Biochemist: The target is a NUDIX domain-containing protein from Bacillales.

Target sequence: MTIIHTKFWTLCLIKDGDRVLMIDRQHDDFTGFIPPGGKVEFPESFTAAAIREVKEETGLEVKNLQYKGIYEYVNPERMERYIIFNYLRLSFPENS

Starting minibinder: MSILTWEDIEKAMEEKKEKIKNGELKIDEESKEKIIMTMAVMSEFYPDFKEEALEELRKLLLQ

Folding the sequences together gives this model.
């Protein structure tokens, strides 16, 4: 039996024109920023996870996110598959 | 949180990419996940993002 590690993540790009909302809470050397997102937690839907992560990481309440699809990354040497569910919002929401 | 432009993001990515290519940064599990998330953003939302840059990021994940 071969064990394959599949990871489900959400990512929500919140942009207004050329500007993009990013998380910058970490003091590490890599990128310095990422969009809001994270692991999908049972038993939430992928859309619910995206909304929750945005609320947890930014304090913003978003609705009517546009689903854009998935990004898939496969590493056969490590037996890993990553599936990221991508969502888009085209304006900055007001704070709640 | 920060509000950035794509030019800001590209500049930051080039600096980190060079450090990783030169062996100045070690890829751990957290950095790997951030790289994959960055590839997802660039691949899905920015059609002008160069495929060469995506390929370089993929190569870093295999090391």
């Amino acid at each position: 039996m071969t064990i394959i590690h599949t990871k489900f993540w959400t990512l929500c790009l919140i942009k207004d024109g050329d500007r993009v909302l990013m998380i910058d809470r970490q003091h590490d050397d890599f990128t310095g920023f990422i969009p809001p997102g994270g692991k999908v937690e049972f038993p939430e839907s992928f859309t619910a996870a995206a909304i929750r992560e945005v609320k947890e990481e930014t304090g913003l309440e978003v609705k009517n996110l546009q689903y854009k699809g998935i990004y898939e990354y496969v590493n056969p040497e490590r037996m890993e598959r990553y599936i990221i569910f991508n969502y888009l919002r085209l304006s900055f929401p007001e704070n709640s | 949180m920060s509000i950035l432009t794509w030019e800001d993001i590209e500049k930051a990515m080039e600096e980190k990419k060079e450090k990783i290519k030169n062996g100045e940064l070690k890829i751990d599990e957290e950095s790997k996940e951030k790289i994959i998330m960055t590839m997802a953003v660039m691949s899905e939302f920015y059609p002008d993002f160069k495929e060469e840059a995506l390929e370089e990021l993929r190569k870093l994940l295999l090391q």

Structural biologist: All the structures and binding outcomes here are computed predictions, not measurements.

Biochemist: The first round substitutes I to T at position 3. What happens?

Structural biologist: It ranks about the same, so the starting design remains the baseline. This strand residue gives up packing against target F92, keeps R19 and adds a hydrogen bond to it, perhaps an even trade.

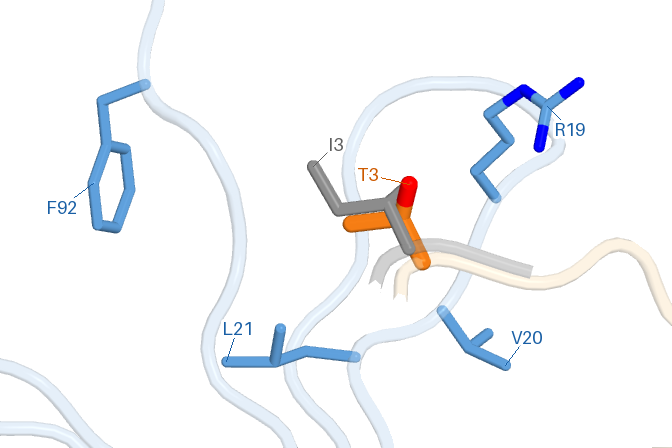
I to T at position 3 near target R19 and F92, with the old side chain gray, the new one orange and target residues blue. Each close-up shows one of several predicted models, with close polar atoms joined by dashes; the description keeps to bonds found in a majority of the models.

Biochemist: What about A to P at position 12?

Structural biologist: It is expected to hurt badly. The alanine only grazes target T31, but with proline the complex cannot be modelled reliably. Proline lacks a backbone NH and probably disrupts the binder's first helix.

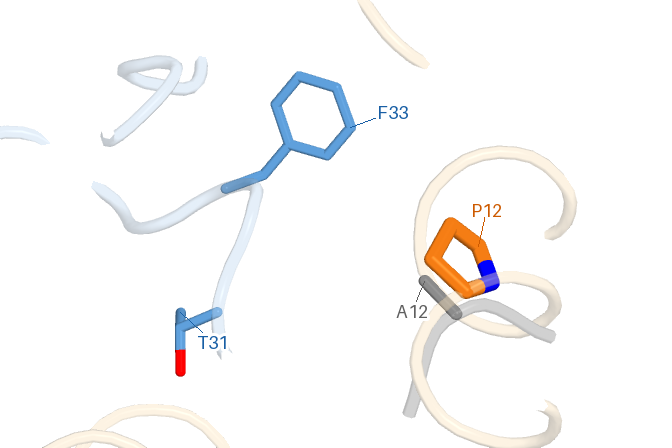
A to P at position 12, with target T31 and F33.

Biochemist: And K to L at position 34?

Structural biologist: It ranks worse. The lysine, in the second helix, forms a salt bridge with target D28, whereas the leucine variant has no dependable placement. A purely hydrophobic side chain may suit this partly polar spot poorly.

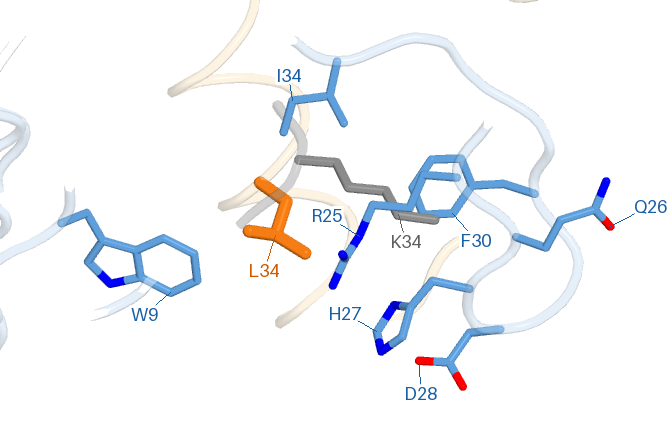
K to L at position 34, with target R25, D28, F30 and I34.

Biochemist: How does M to F at position 1 fare?

Structural biologist: The predicted effect is neutral. Both side chains rest on target L21 and T58 at the binder's tip. The ring also reaches L60, without apparent benefit.

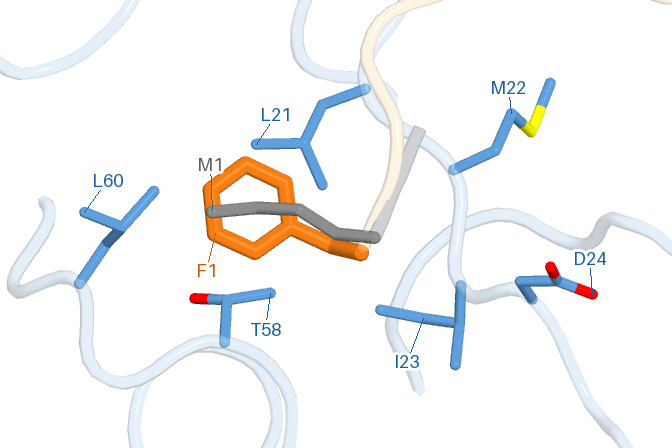
M to F at position 1, with target L21, T58 and L60.

Biochemist: Next is T to I at position 38.

Structural biologist: That is expected to help, and it becomes the baseline. Threonine only brushes target F30, while isoleucine packs against target I34, and nearby binder V41 gains target L13. Replacing a hydroxyl with hydrocarbon plausibly suits this greasy patch.

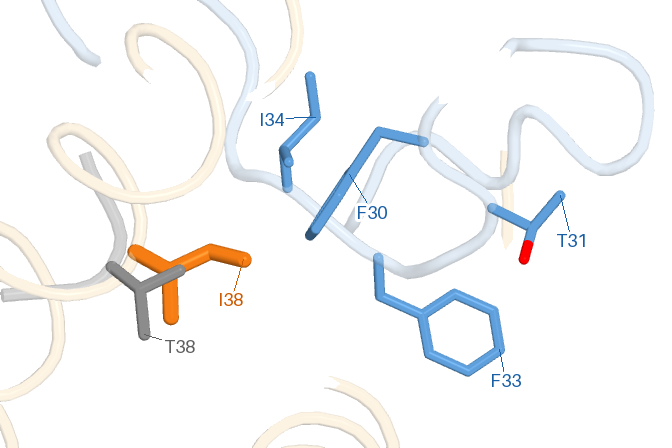
T to I at position 38, with target F30 and I34.

Biochemist: What does L to D at position 54 do?

Structural biologist: It ranks far worse. Neither residue makes lasting contact with the target, although binder K32 loses target E80 and Y82. The leucine, in the third helix, may support the binder's own core, where a charge would be costly.

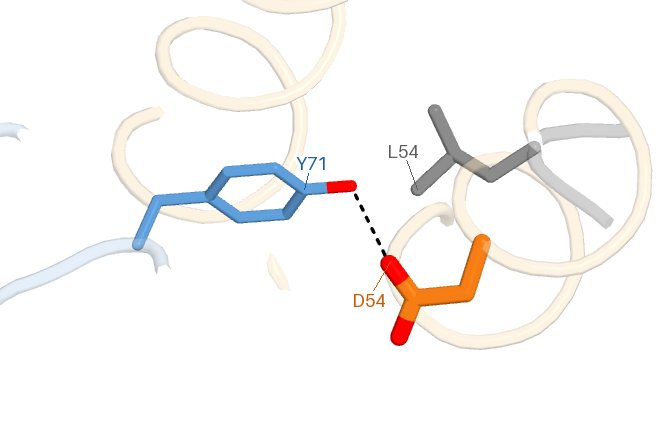
L to D at position 54, with target Y71 and the old binder overlaid on the new pose.

Biochemist: And E to W at position 29?

Structural biologist: This is expected to be a much weaker binder. The glutamate, early in the second helix, forms salt bridges with target K7 and R78 and a hydrogen bond with Y82. Tryptophan lies against N75 and R78 instead, probably a poor exchange for that polar network.

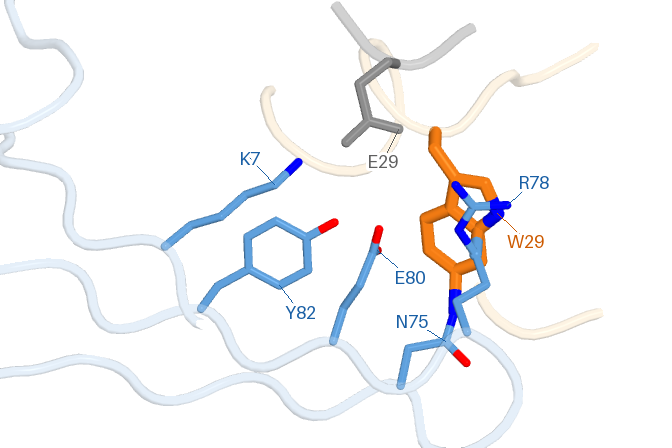
E to W at position 29, with target K7, N75, R78 and Y82.

Biochemist: What comes of I to Y at position 9?

Structural biologist: The predicted effect is strongly negative. Tyrosine keeps this first-helix position on target M22 and adds F33, so its own contacts don't explain the drop. The ring may be too bulky, and binder K32 again loses target E80 and Y82.

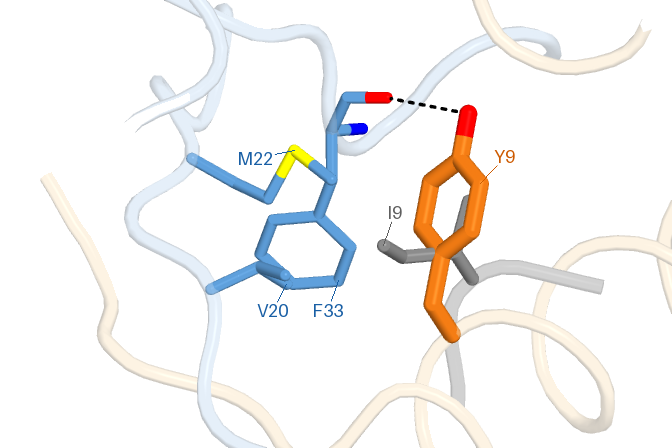
I to Y at position 9, with target V20, M22 and F33.

Biochemist: How about F to E at position 45?

Structural biologist: It is predicted to diminish binding sharply. The phenylalanine, late in the second helix, nestles among target L13, K68, N86 and L88. Glutamate leaves the binder's placement uncertain, probably because it puts a charge against the leucines.

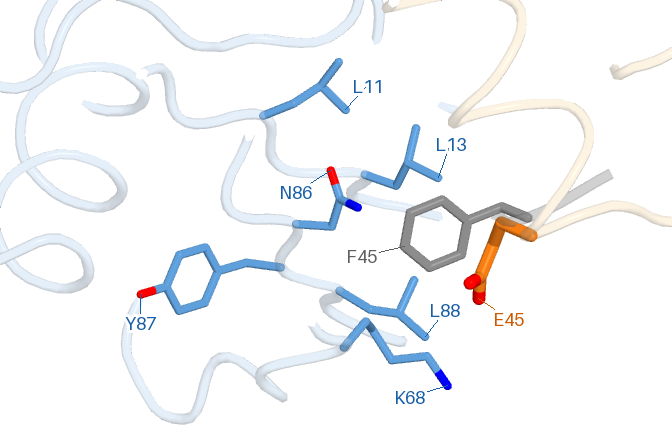
F to E at position 45, with target L13, K68, N86 and L88.

Biochemist: Then I to S at position 36?

Structural biologist: It ranks far worse. Isoleucine packs against target Y73 and Y82; the small, polar serine holds neither, and the binder shifts. Binder E33 finds new polar partners, but these apparently cannot replace the hydrophobic anchor.

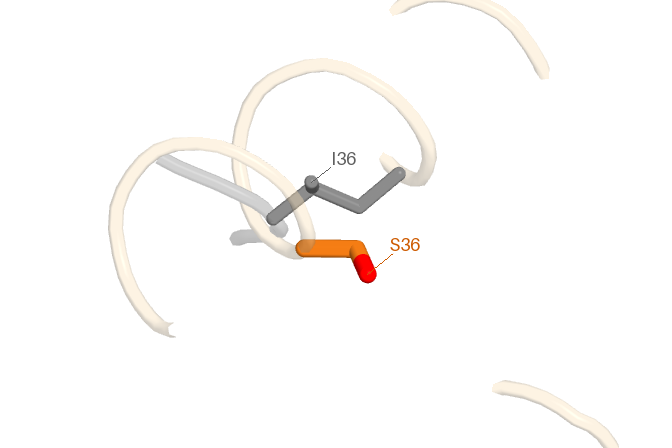
I to S at position 36, with the old binder overlaid on the new pose.

Biochemist: Position 38 again, this time I to M?

Structural biologist: Predicted binding is essentially unchanged, so isoleucine stays. Methionine contacts target M22 instead of I34, suggesting that the patch accepts hydrophobic side chains of different shapes.

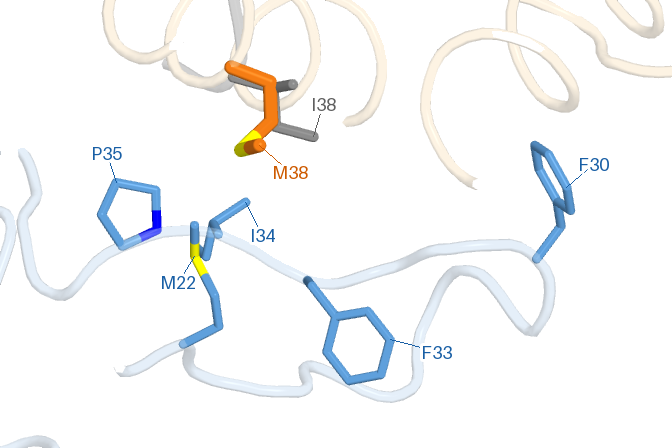
I to M at position 38, with target M22 and I34.

Biochemist: What about A to Q at position 12?

Structural biologist: It is predicted to boost binding and joins I38 in the baseline. Alanine by now rests on target F33. Glutamine keeps that contact, adds G32 and hydrogen-bonds to the F33 backbone. Unlike proline, it suits a helix, and its reach probably explains the gain.

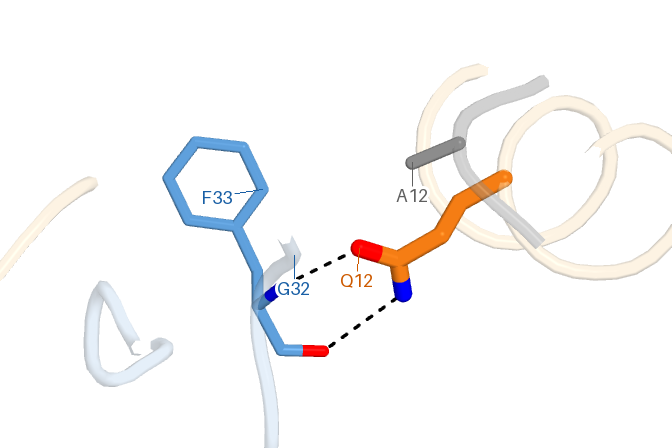
A to Q at position 12, with target G32 and F33.

Biochemist: And V to G at position 41?

Structural biologist: That is expected to hurt greatly. Valine sits against target L11 and P35, while glycine hardly reaches L11 and N86. Removing the side chain probably leaves a cavity and loosens the second helix.

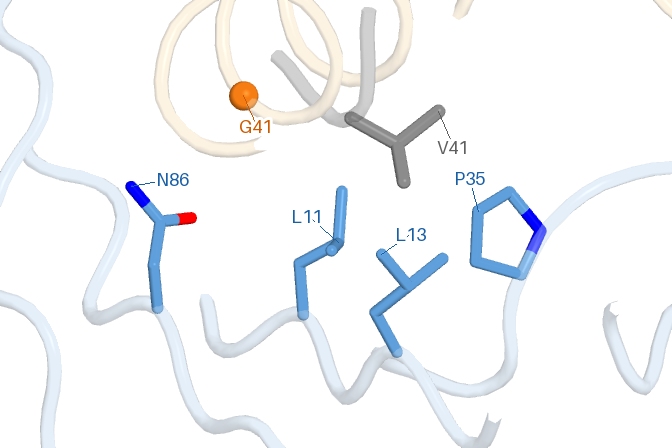
V to G at position 41, with target L11, P35 and N86.

Biochemist: What happens with A to V at position 40?

Structural biologist: It ranks far worse. Both residues contact target Y71, but the salt bridges from binder E29 to target K7 and binder K32 to target E80 disappear. A branched side chain may crowd this spot and nudge the helix.

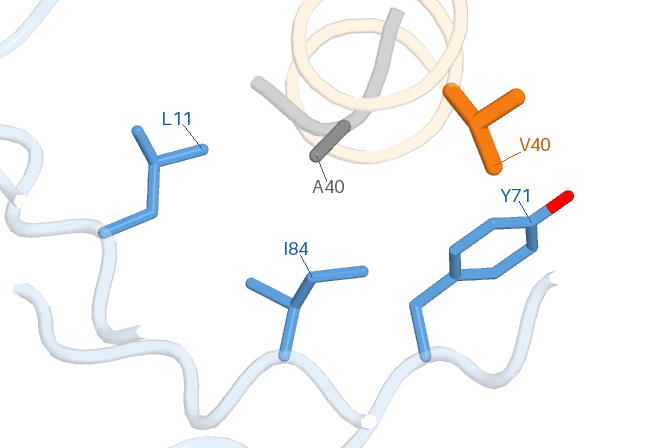
A to V at position 40, with target L11, Y71 and I84.

Biochemist: How does F to L at position 45 compare?

Structural biologist: It is expected to be a far weaker binder. Leucine retains target L13 and K68 but loses N86 and L88. Taken with the glutamate result, this suggests the site needs the ring's size and shape as well as its hydrophobicity.

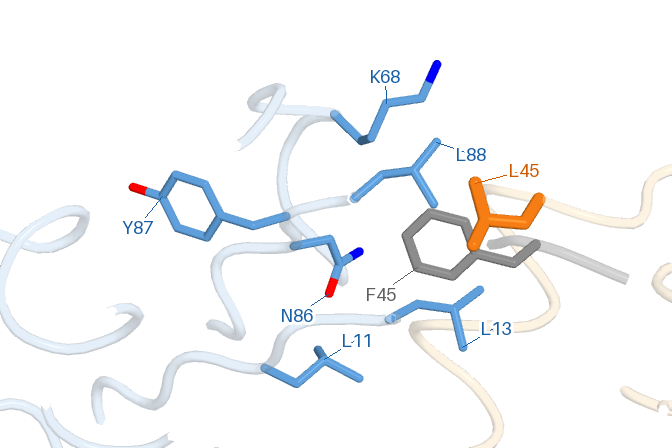
F to L at position 45, with target L13, K68, N86 and L88.

Biochemist: And K to N at position 34?

Structural biologist: The predicted effect is positive, and N34 enters the baseline. Here the lysine no longer pairs with target D28 and lies near the positively charged R25. Asparagine leaves R25 while keeping target F30 and I34. It probably relieves repulsion while, unlike leucine, staying polar.

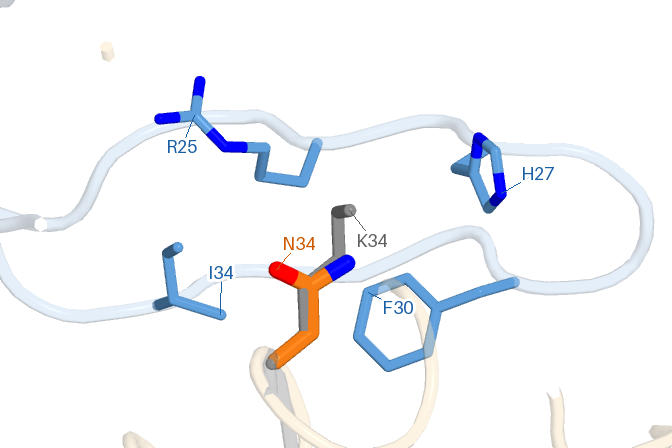
K to N at position 34, with target R25, F30 and I34.

Biochemist: What does L to D at position 54 do on this baseline?

Structural biologist: It again ranks far worse. Leucine has no consistent target partner and aspartate merely skims target Y71, so damage to the binder's fold remains the likelier explanation.

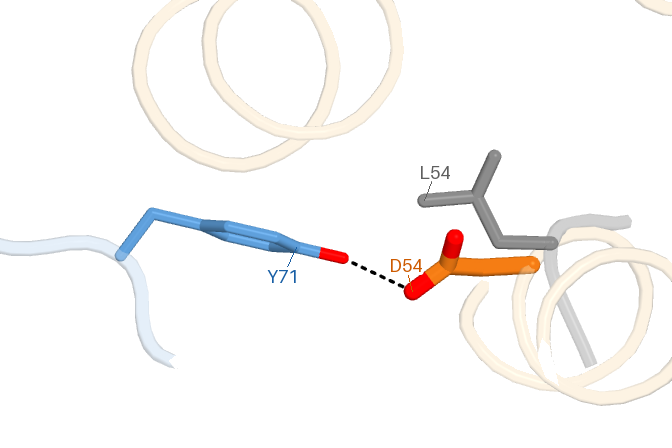
L to D at position 54, with target Y71.

Biochemist: And revisiting V to G at position 41?

Structural biologist: It is expected to hurt, though less severely than before. Valine's packing against target L11 and P35 dwindles to a faint touch, again consistent with an unfilled space.

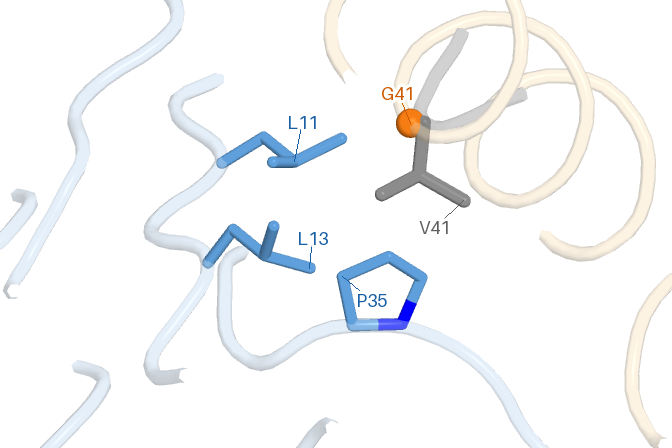
V to G at position 41, with target L11, L13 and P35.

Biochemist: What about E to K at position 24?

Structural biologist: It ranks level with the baseline and is not kept. Either residue at this loop position scarcely meets target D29, which may be why reversing the charge matters so little.

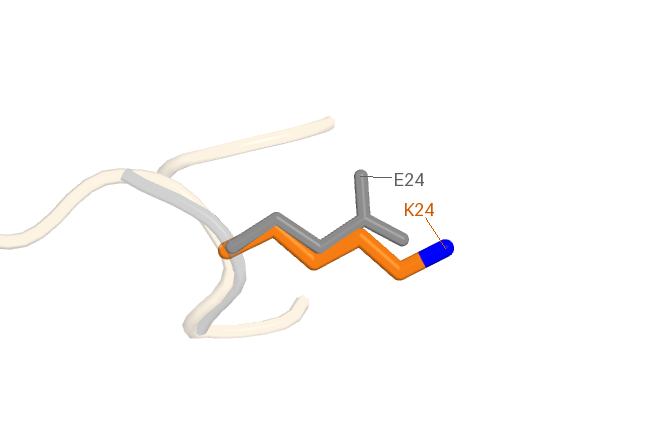
E to K at position 24 of the binder.

Biochemist: Which design comes out best overall?

Structural biologist: The one carrying T to I at position 38, A to Q at position 12 and K to N at position 34. It ranks far better than the start, and its interface is predicted with confidence.

Final sequence: MSILTWEDIEKQMEEKKEKIKNGELKIDEESKENIIMIMAVMSEFYPDFKEEALEELRKLLLQ

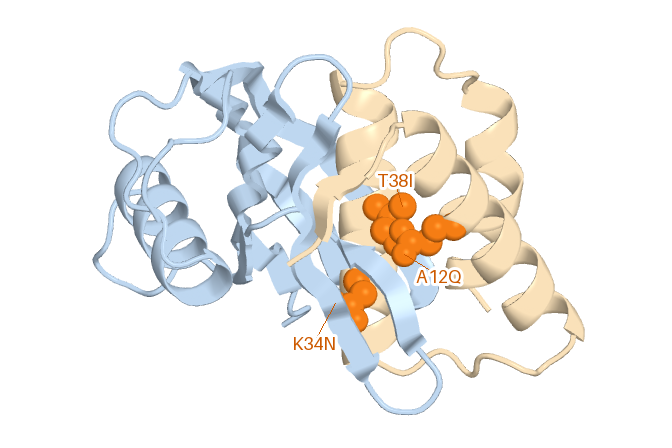
The final complex, with the target pale blue, the binder pale orange and side chains that differ from the start as orange spheres.

Biochemist: So what does this target want from a binder?

Structural biologist: The predictions favor a snug hydrophobic face along the binder's second helix: I36 against target Y73 and Y82, isoleucine or methionine at 38, a small alanine at 40, V41 against target L11 and P35, and aromatic F45 by target L13 and L88. Binder S2 and L4 also pair their backbones with target M22 and V20, though no round changes them.

Around that face, they favor glutamate at binder position 29 for target K7, neutral, polar asparagine at 34, and glutamine at 12 to reach the backbone of target F33. Binder positions 1, 3 and 24 tolerate the substitutions tried.

The changes to avoid in the binder are proline at 12, extra bulk at 9 or 40, smaller side chains at 36, 41 or 45, hydrophobic replacements at 29 or 34, and negative charge at 45 or at 54, where leucine probably supports the fold.